# Tuning a minibinder against a dienelactone hydrolase family protein

The starting design is a helical, 72-residue minibinder that sets its third helix and the following loop against a dienelactone hydrolase family protein from Polycladospora coralii.

Target sequence: MSAKAMVILMHEIYGVNDHMHHMQKQLIADGYDTLCLDLYDGKQFELHEGHRAYSYFKQEVGFTKASDHLIHKMKELRGQYPFLFVIGFSVGATSAWLSCTASELCDGVVCYYGSRIRDYTDQTPKCPTLLIFAEHEVHFDVGALMGVLSHHPQTVLKRFYGAHGFSNPYAKAYNEEAAKQAYTQSLWFLEQVKNKKENKLLRECN

Starting binder: MKIKEKMEELFNQQKDNEEFWDAFDKLFEERGLTESDIENANGNPEQDKEYEEKLQKMYEELKAAGFVKDEK

Here is the predicted structure of the unmutated complex.
């Protein structure tokens, strides 16, 4: 009998869109409950509106509010699920990083190309964390960032061929093979955390 | 005034003008700019300078196309 698990999705700069719905379908098919935390109260940007979308994120939301919103949602859900996970993309990944360095409310976090995590490398995640990076980012050295982050005891780091946004099937950056590999790694990571926690609980009951 | 501030003023002036956004997005793509540039500028001073130079040229093109309002 599988233990019930929830995955909270943290959206990119565009709001809750077809990419997020695609991720939800995949997770549901793999046996997870899921919701996407809507940081924009129903507002959505088209993929070609990236500048407008990012300006809105910085002005109306920001990483602090995004992290606080996620923490509040996790508090609501913690008692309902023996396993609570977060998967975040882009700004959502950095927001997820910040929430798991600030709290012990989730069992694992997956961060897809959370490029602004580079501004918060001195903070330590309080749960197992999978960090997924694109092969190349123009404004910083991904390999160097991964080197710094590898010193955190609970981090797993992966790098996939492609550009920032490679997992979004609707974006020009989409790379199908990289997206499949990253999702497979994400699923494996979530299952590993579930299995470890279940084995620990069984031992403690004896 | 720095180009970032000029662009923010222009975005505000034109926020509901889809012709402007179509023109801006086309220029953004033509210059090889991506979501990575949007999110990650200010991380590498040399690359940030190159990005700002591209934005300045785009601003001048948008101005020449009539999208910058005249102010007295």
């Amino acid at each position: 009998m599988s233990a019930k698990a929830m995955v909270i999705l943290m959206h990119e700069i565009y709001g809750v869109n077809d990419h997020m719905h695609h991720m939800q379908k995949q997770l549901i098919a793999d046996g997870y409950d899921t919701l996407c935390l809507d940081l924009y109260d129903g507002k959505q940007f088209e993929l070609h509106e990236g500048h407008r979308a990012y300006s809105y994120f910085k002005q109306e939301v920001g990483f602090t509010k995004a992290s606080d919103h996620l923490i509040h949602k996790m508090k609501e859900l913690r008692g309902q699920y023996p396993f609570l996970f977060v998967i975040g993309f882009s700004v959502g990944a950095t927001s997820a990083w910040l929430s798991c360095t600030a709290s012990e409310l989730c069992d694992g976090v997956v961060c897809y190309y959370g490029s602004r995590i580079r501004d918060y490398t001195d903070q330590t995640p309080k749960c197992p964390t999978l960090l997924i990076f694109a092969e190349h980012e123009v404004h910083f050295d991904v390999g160097a960032l991964m080197g710094v982050l590898s010193h955190h005891p609970q981090t797993v780091l992966k790098r996939f061929y492609g550009a920032h946004g490679f997992s979004n099937p609707y974006a020009k950056a989409y790379n199908e093979e990289a997206a499949k590999q990253a999702y497979t790694q994400s699923l494996w990571f979530l299952e590993q955390v579930k299995n470890k926690k279940e084995n620990k609980l069984l031992r403690e009951c004896n | 005034m720095k180009i970032k501030e000029k662009m923010e003023e222009l975005f505000n002036q034109q926020k509901d003008n889809e012709e402007f956004w179509d023109a801006f997005d086309k220029l953004f793509e033509e210059r090889g700019l991506t979501e990575s540039d949007i999110e990650n500028a200010n991380g590498n001073p040399e690359q940030d300078k190159e990005y700002e130079e591209k934005l300045q040229k785009m601003y001048e093109e948008l101005k020449a196309a009539g999208f910058v309002k005249d102010e007295k």

Binder residues 35 to 41 meet a patch that includes the target's Y14, Y54, R116, E137, H139 and H164. The binder's first two helices lean on target H51 and R52, while its fourth reaches H139. All structures here are modeled, so read every effect on binding as a prediction.

## 1. D37->K

The binder's D37, in helix 3, hydrogen-bonds to target H139. If the D37->K variant were made, would it lose grip on the target? Yes, its grip is predicted to loosen, so the starting design stays.

The variant finds no reliable pose. A long, positive lysine probably cannot replace a short aspartate as the histidine's partner.

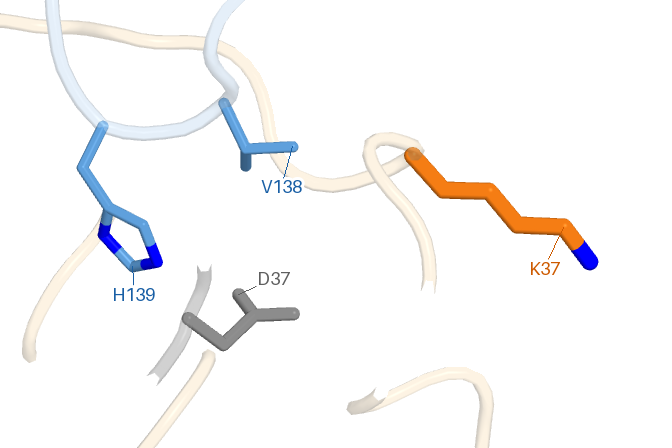
D37->K laid onto the earlier pose, with the old side chain in gray, the new one in orange, and target V138 and H139 in blue. Each close-up shows one of several predicted models, with close polar atoms joined by dashes; the text counts only contacts that most of the models share.

## 2. K4->I and F24->S

The binder's K4, in helix 1, has no lasting target contact, while F24, in helix 2, rests on target H51. Would K4->I with F24->S change binding? Yes, predicted binding is stronger, making this the best design so far.

I4 stays off the target and S24 only grazes H51. Binder F11 now meets target S55, and binder Q47 meets target V138, although binder D25 comes near the target's similarly charged E49. Removing the bulky ring may let the helices settle, but neither mutation is tested alone.

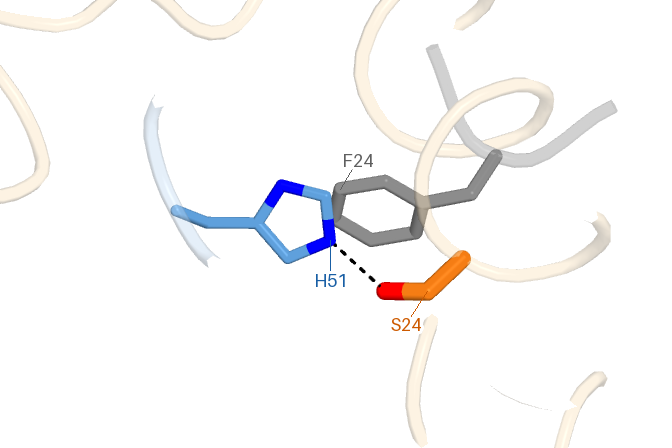
F24->S beside target H51.

## 3. A41->P

The binder's loop residue A41 makes a backbone hydrogen bond to target R116. Should we keep or toss A41->P? Keep it, because predicted binding improves.

P41 retains that bond. Binder S36 gains contact with target V138, and binder N40 bonds to target E137, though some nearby contacts drop away. Proline restricts the backbone and may hold the loop in a shape that suits the site.

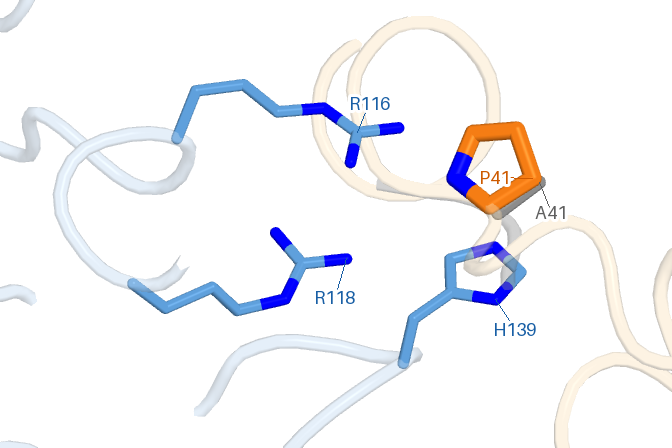
A41->P with target R116, R118 and H139.

## 4. S36->E and D48->E

The binder's S36, in helix 3, hydrogen-bonds to target E137 and the V138 backbone. Its D48, in helix 4, bonds to target H139. Is S36->E with D48->E an upgrade or a downgrade? A large predicted downgrade, and both are dropped.

No trustworthy pose emerges. Glutamate at 36 could crowd and repel target E137, while the longer acid at 48 could overshoot H139. Either or both may be responsible.

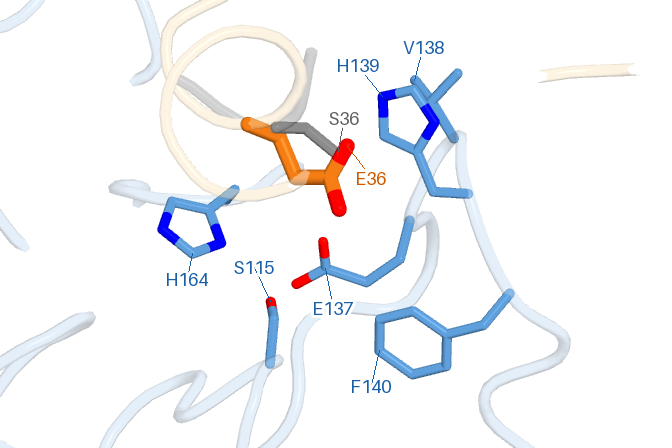
S36->E among target residues including E137, V138 and H139.

## 5. W21->F and L33->F

The binder's W21, in helix 2, lies against target H51 and R52, and its loop residue L33 brushes H51. Does W21->F with L33->F help or harm? It harms predicted binding, so neither is kept.

F21 holds both partners and adds target S55, while F33 has no settled contact. Binder D22 gains a salt bridge to target R52, but binder F11 and I38 lose their packing on target S55 and H51, respectively. The lost packing may outweigh the gains.

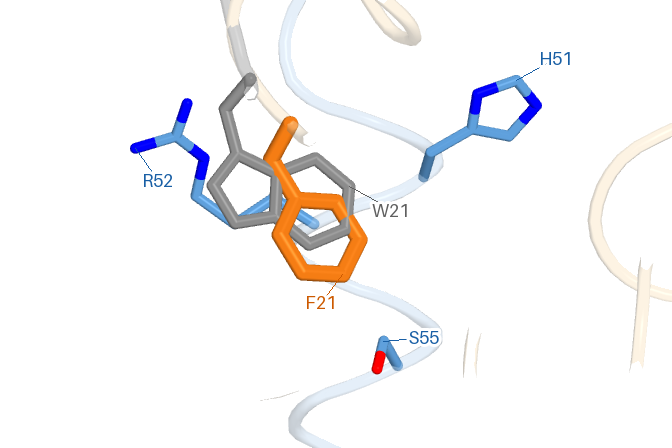
W21->F with target H51, R52 and S55.

## 6. D25->T

The binder's D25, in helix 2, sits near another acid, target E49. Would a D25->T variant lose grip? No, its modeled grip tightens, and it becomes the best design so far.

T25 rests against target H48, and binder S24 now hydrogen-bonds to target H51, although binder E29 loses its salt bridge to target K172. Neutral threonine probably relieves repulsion while offering a small packing surface.

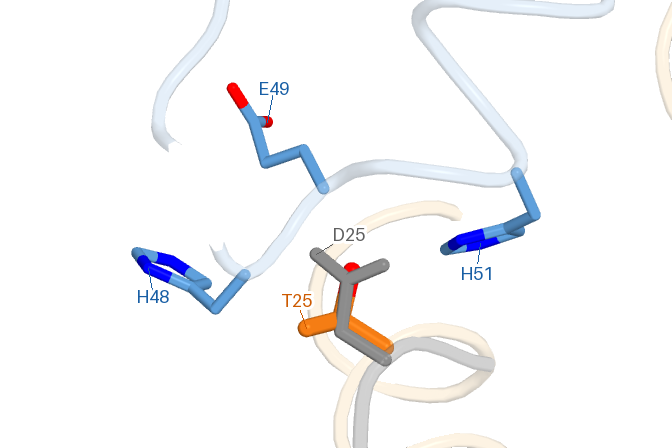
D25->T with target H48, E49 and H51.

## 7. E29->L and S36->N

The binder's E29, in helix 2, scarcely reaches target H48, while its S36 bonds to target E137 and V138. Would E29->L with S36->N bind any differently? Yes, it is predicted to bind more weakly, and the pair is discarded.

L29 remains at the margin. N36 makes a backbone hydrogen bond to target H139 but gives up serine's bonds, and binder E35 loses target Y14. The larger asparagine may nudge helix 3, though the leucine could also contribute.

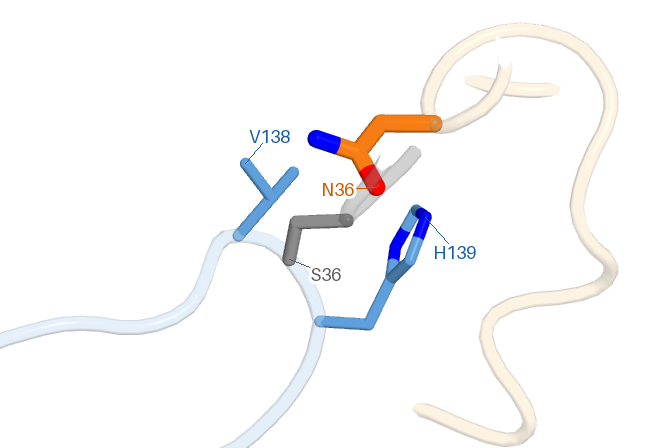
S36->N near target V138 and H139, with the old binder laid onto the new pose.

## 8. N12->V, E35->Q and N42->G

In helix 1, binder N12 touches target Q59. In helix 3, E35 lies against target I13, Y14 and H164, hydrogen-bonding to Y14. The binder's loop residue N42 skims target R116, R118 and H139. Keep or toss N12->V, E35->Q and N42->G? Keep them, since computed binding improves.

V12 and Q35 preserve the packing, though the Y14 bond goes, and G42 makes little contact. Binder P41 gains a backbone bond to target R118. Glutamine removes a charge that lies near target E12 in the starting design, and glycine may ease the loop's turn, but the credit cannot be divided.

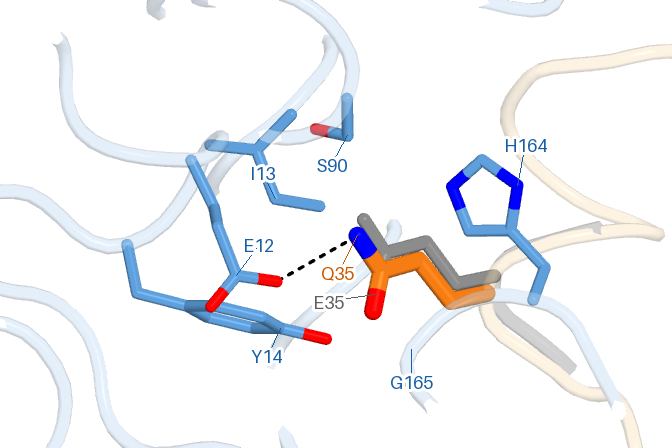
E35->Q among target residues including E12, I13, Y14 and H164.

## 9. S24->K and E39->V

The binder's S24 hydrogen-bonds to target H51. Its E39, in helix 3, nestles against target I13 and Y54 and makes a backbone bond to R116. Is S24->K with E39->V an upgrade or a downgrade? A steep downgrade in predicted binding, so both are left behind.

The variant cannot be placed with confidence. Lysine may be too long beside H51, and branched valine may lack glutamate's reach and polarity.

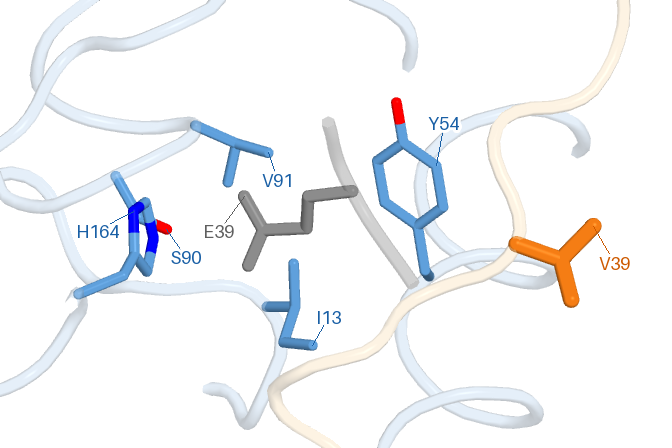
E39->V laid onto the earlier pose, with target I13, Y54, S90, V91 and H164.

## 10. V12->A, S36->G and P41->T

Binder V12 touches target Q59, binder S36 bonds to target E137 and touches H164, and binder P41 makes backbone bonds to target R116 and R118. Do V12->A, S36->G and P41->T help or harm? Neither, really: predicted binding is about level, and the best design so far stands.

A12 and G36 make only faint contact. T41 keeps the backbone bonds and adds packing on target H139, while binder E39 gains bonds to target Y54 and H164. Gains and losses may cancel.

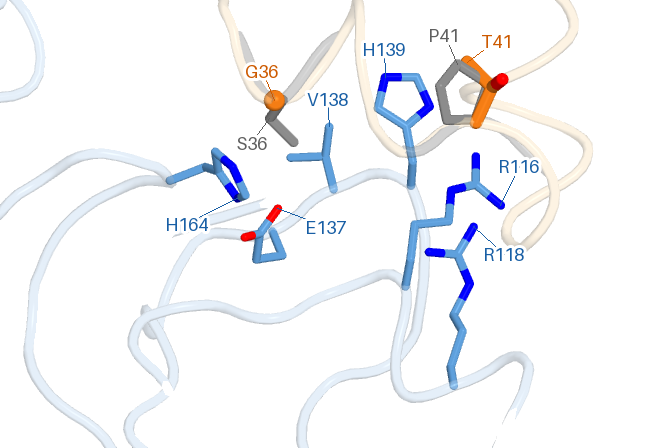
P41->T and S36->G among target residues including R116, R118, E137 and H139.

## 11. Q47->K

The binder's Q47, in helix 4, leans on target V138. Would a Q47->K variant lose grip? No, its expected grip stays about the same, and the mutation is not adopted.

K47 also leans on V138. That contact probably uses the nonpolar stem common to both side chains.

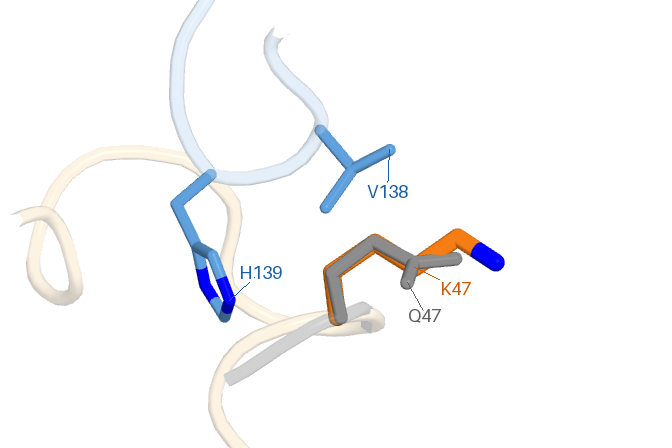
Q47->K with target V138 and H139.

## 12. N44->S

The binder's loop residue N44 hydrogen-bonds to the backbones of target V138 and H139 and rests against H139. Would N44->S bind any differently? No, the prediction is essentially unchanged, so N44 stays.

S44 loses those bonds, while binder Q47 shifts from target V138 to H139 and binder E39 gains a backbone bond to target Y54. The lost bonds may be worth little, or be compensated.

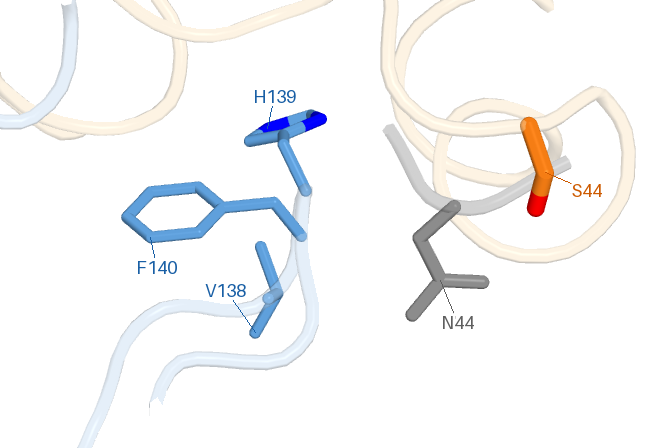
N44->S with target V138, H139 and F140.

## 13. K15->A, S24->A and E29->N

The binder's loop residue K15 grazes target R52 and E60. Its S24 bonds to target H51, and its E29 now rests on target H48. Keep or toss K15->A, S24->A and E29->N? Toss them, as modeled binding worsens.

A15 gains a backbone bond to R52, but A24 loses H51 and N29 hardly reaches H48. Losing serine's hydroxyl is a plausible cause, though it is not isolated.

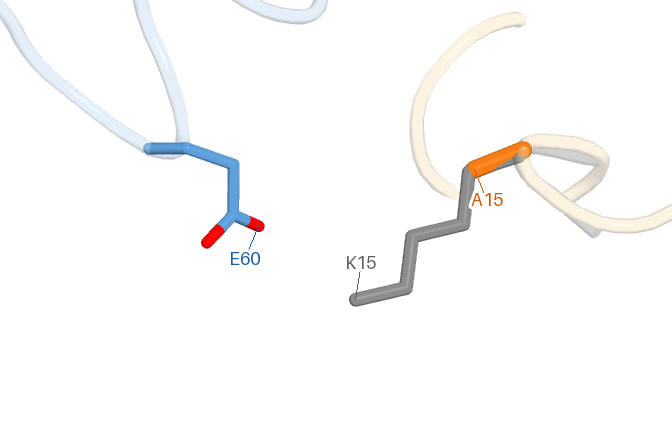
K15->A with target E60.

## 14. L33->I

The binder's loop residue L33 now has no consistent target contact. Is L33->I an upgrade or a downgrade? Neither; it is a predicted sideways move, and L33 remains.

I33 also stays clear of the target, which probably explains why exchanging similar hydrophobic side chains matters little.

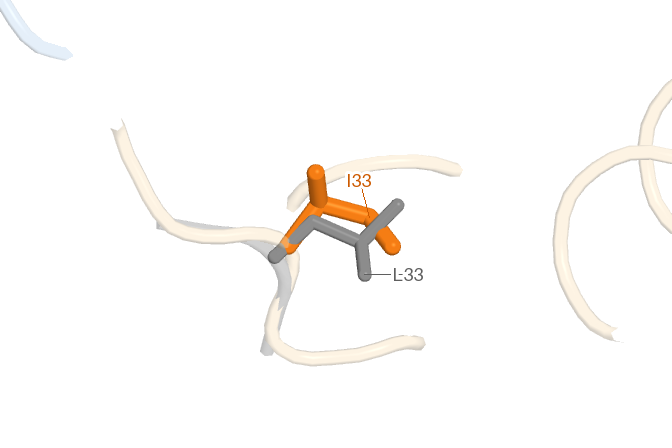
L33->I, with no target residue close enough to be drawn.

## 15. E18->D and N40->P

The binder's E18, in helix 2, forms a salt bridge with target R52. Its loop residue N40 hydrogen-bonds to target S115, E137 and H164, makes a backbone bond to R118 and touches F140. Does E18->D with N40->P help or harm? It greatly harms predicted binding, and both are rejected.

D18 keeps the salt bridge, but P40 merely brushes target H139. The binder shifts, and its F11 and S24 lose their hold on target H51. Proline is the likelier cause, since it has neither asparagine's polar side chain nor a backbone NH.

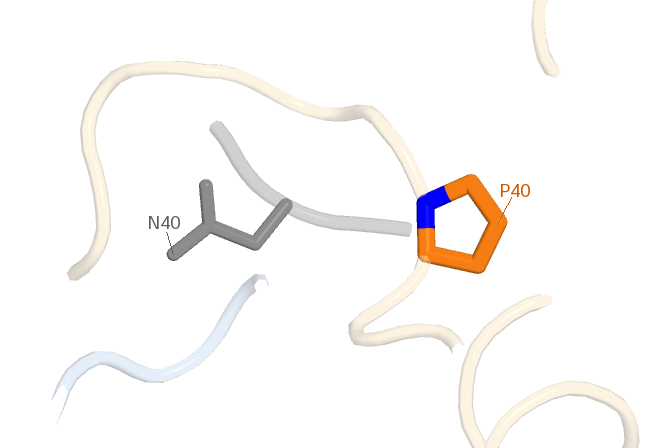
N40->P with the old binder laid onto the new pose and no target residue close enough to be drawn.

## What this target wants

The overall best comes from trial 8 and carries K4->I, N12->V, F24->S, D25->T, E35->Q, A41->P and N42->G. It is predicted to bind far better than the start, with a confidently modeled interface.

Final binder: MKIIEKMEELFVQQKDNEEFWDASTKLFEERGLTQSDIENPGGNPEQDKEYEEKLQKMYEELKAAGFVKDEK

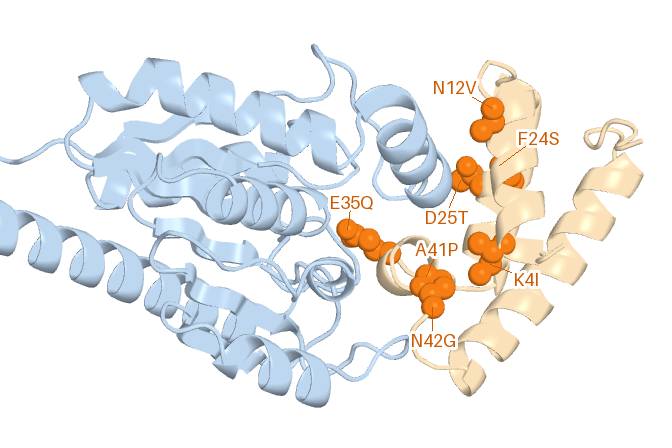
The final complex, with the target pale blue, the binder pale orange and side chains that differ from the start as orange spheres.

The predictions favor a closely fitted polar center on the binder: aspartate at 37 for target H139, asparagine at 40 for target S115, E137 and H164, and a small residue at 36. Binder Q35, I38 and E39 supply packing across target I13, Y14 and Y54. Proline suits position 41, where threonine also appears tolerated.

Around target H51 and R52, the favored binder keeps aromatic F11, W21 and F28 and an acid at 18, with serine at 24 and neutral threonine at 25. Binder positions 33, 44 and 47 accept the modest single swaps tried.

The predictions disfavor lysine at binder position 37 and an acid at 25, beside target E49. Less certainly, since these mutations come with others, they argue against enlarging 36, valine at 39, proline at 40, replacing serine at 24, and pairing phenylalanines at 21 and 33.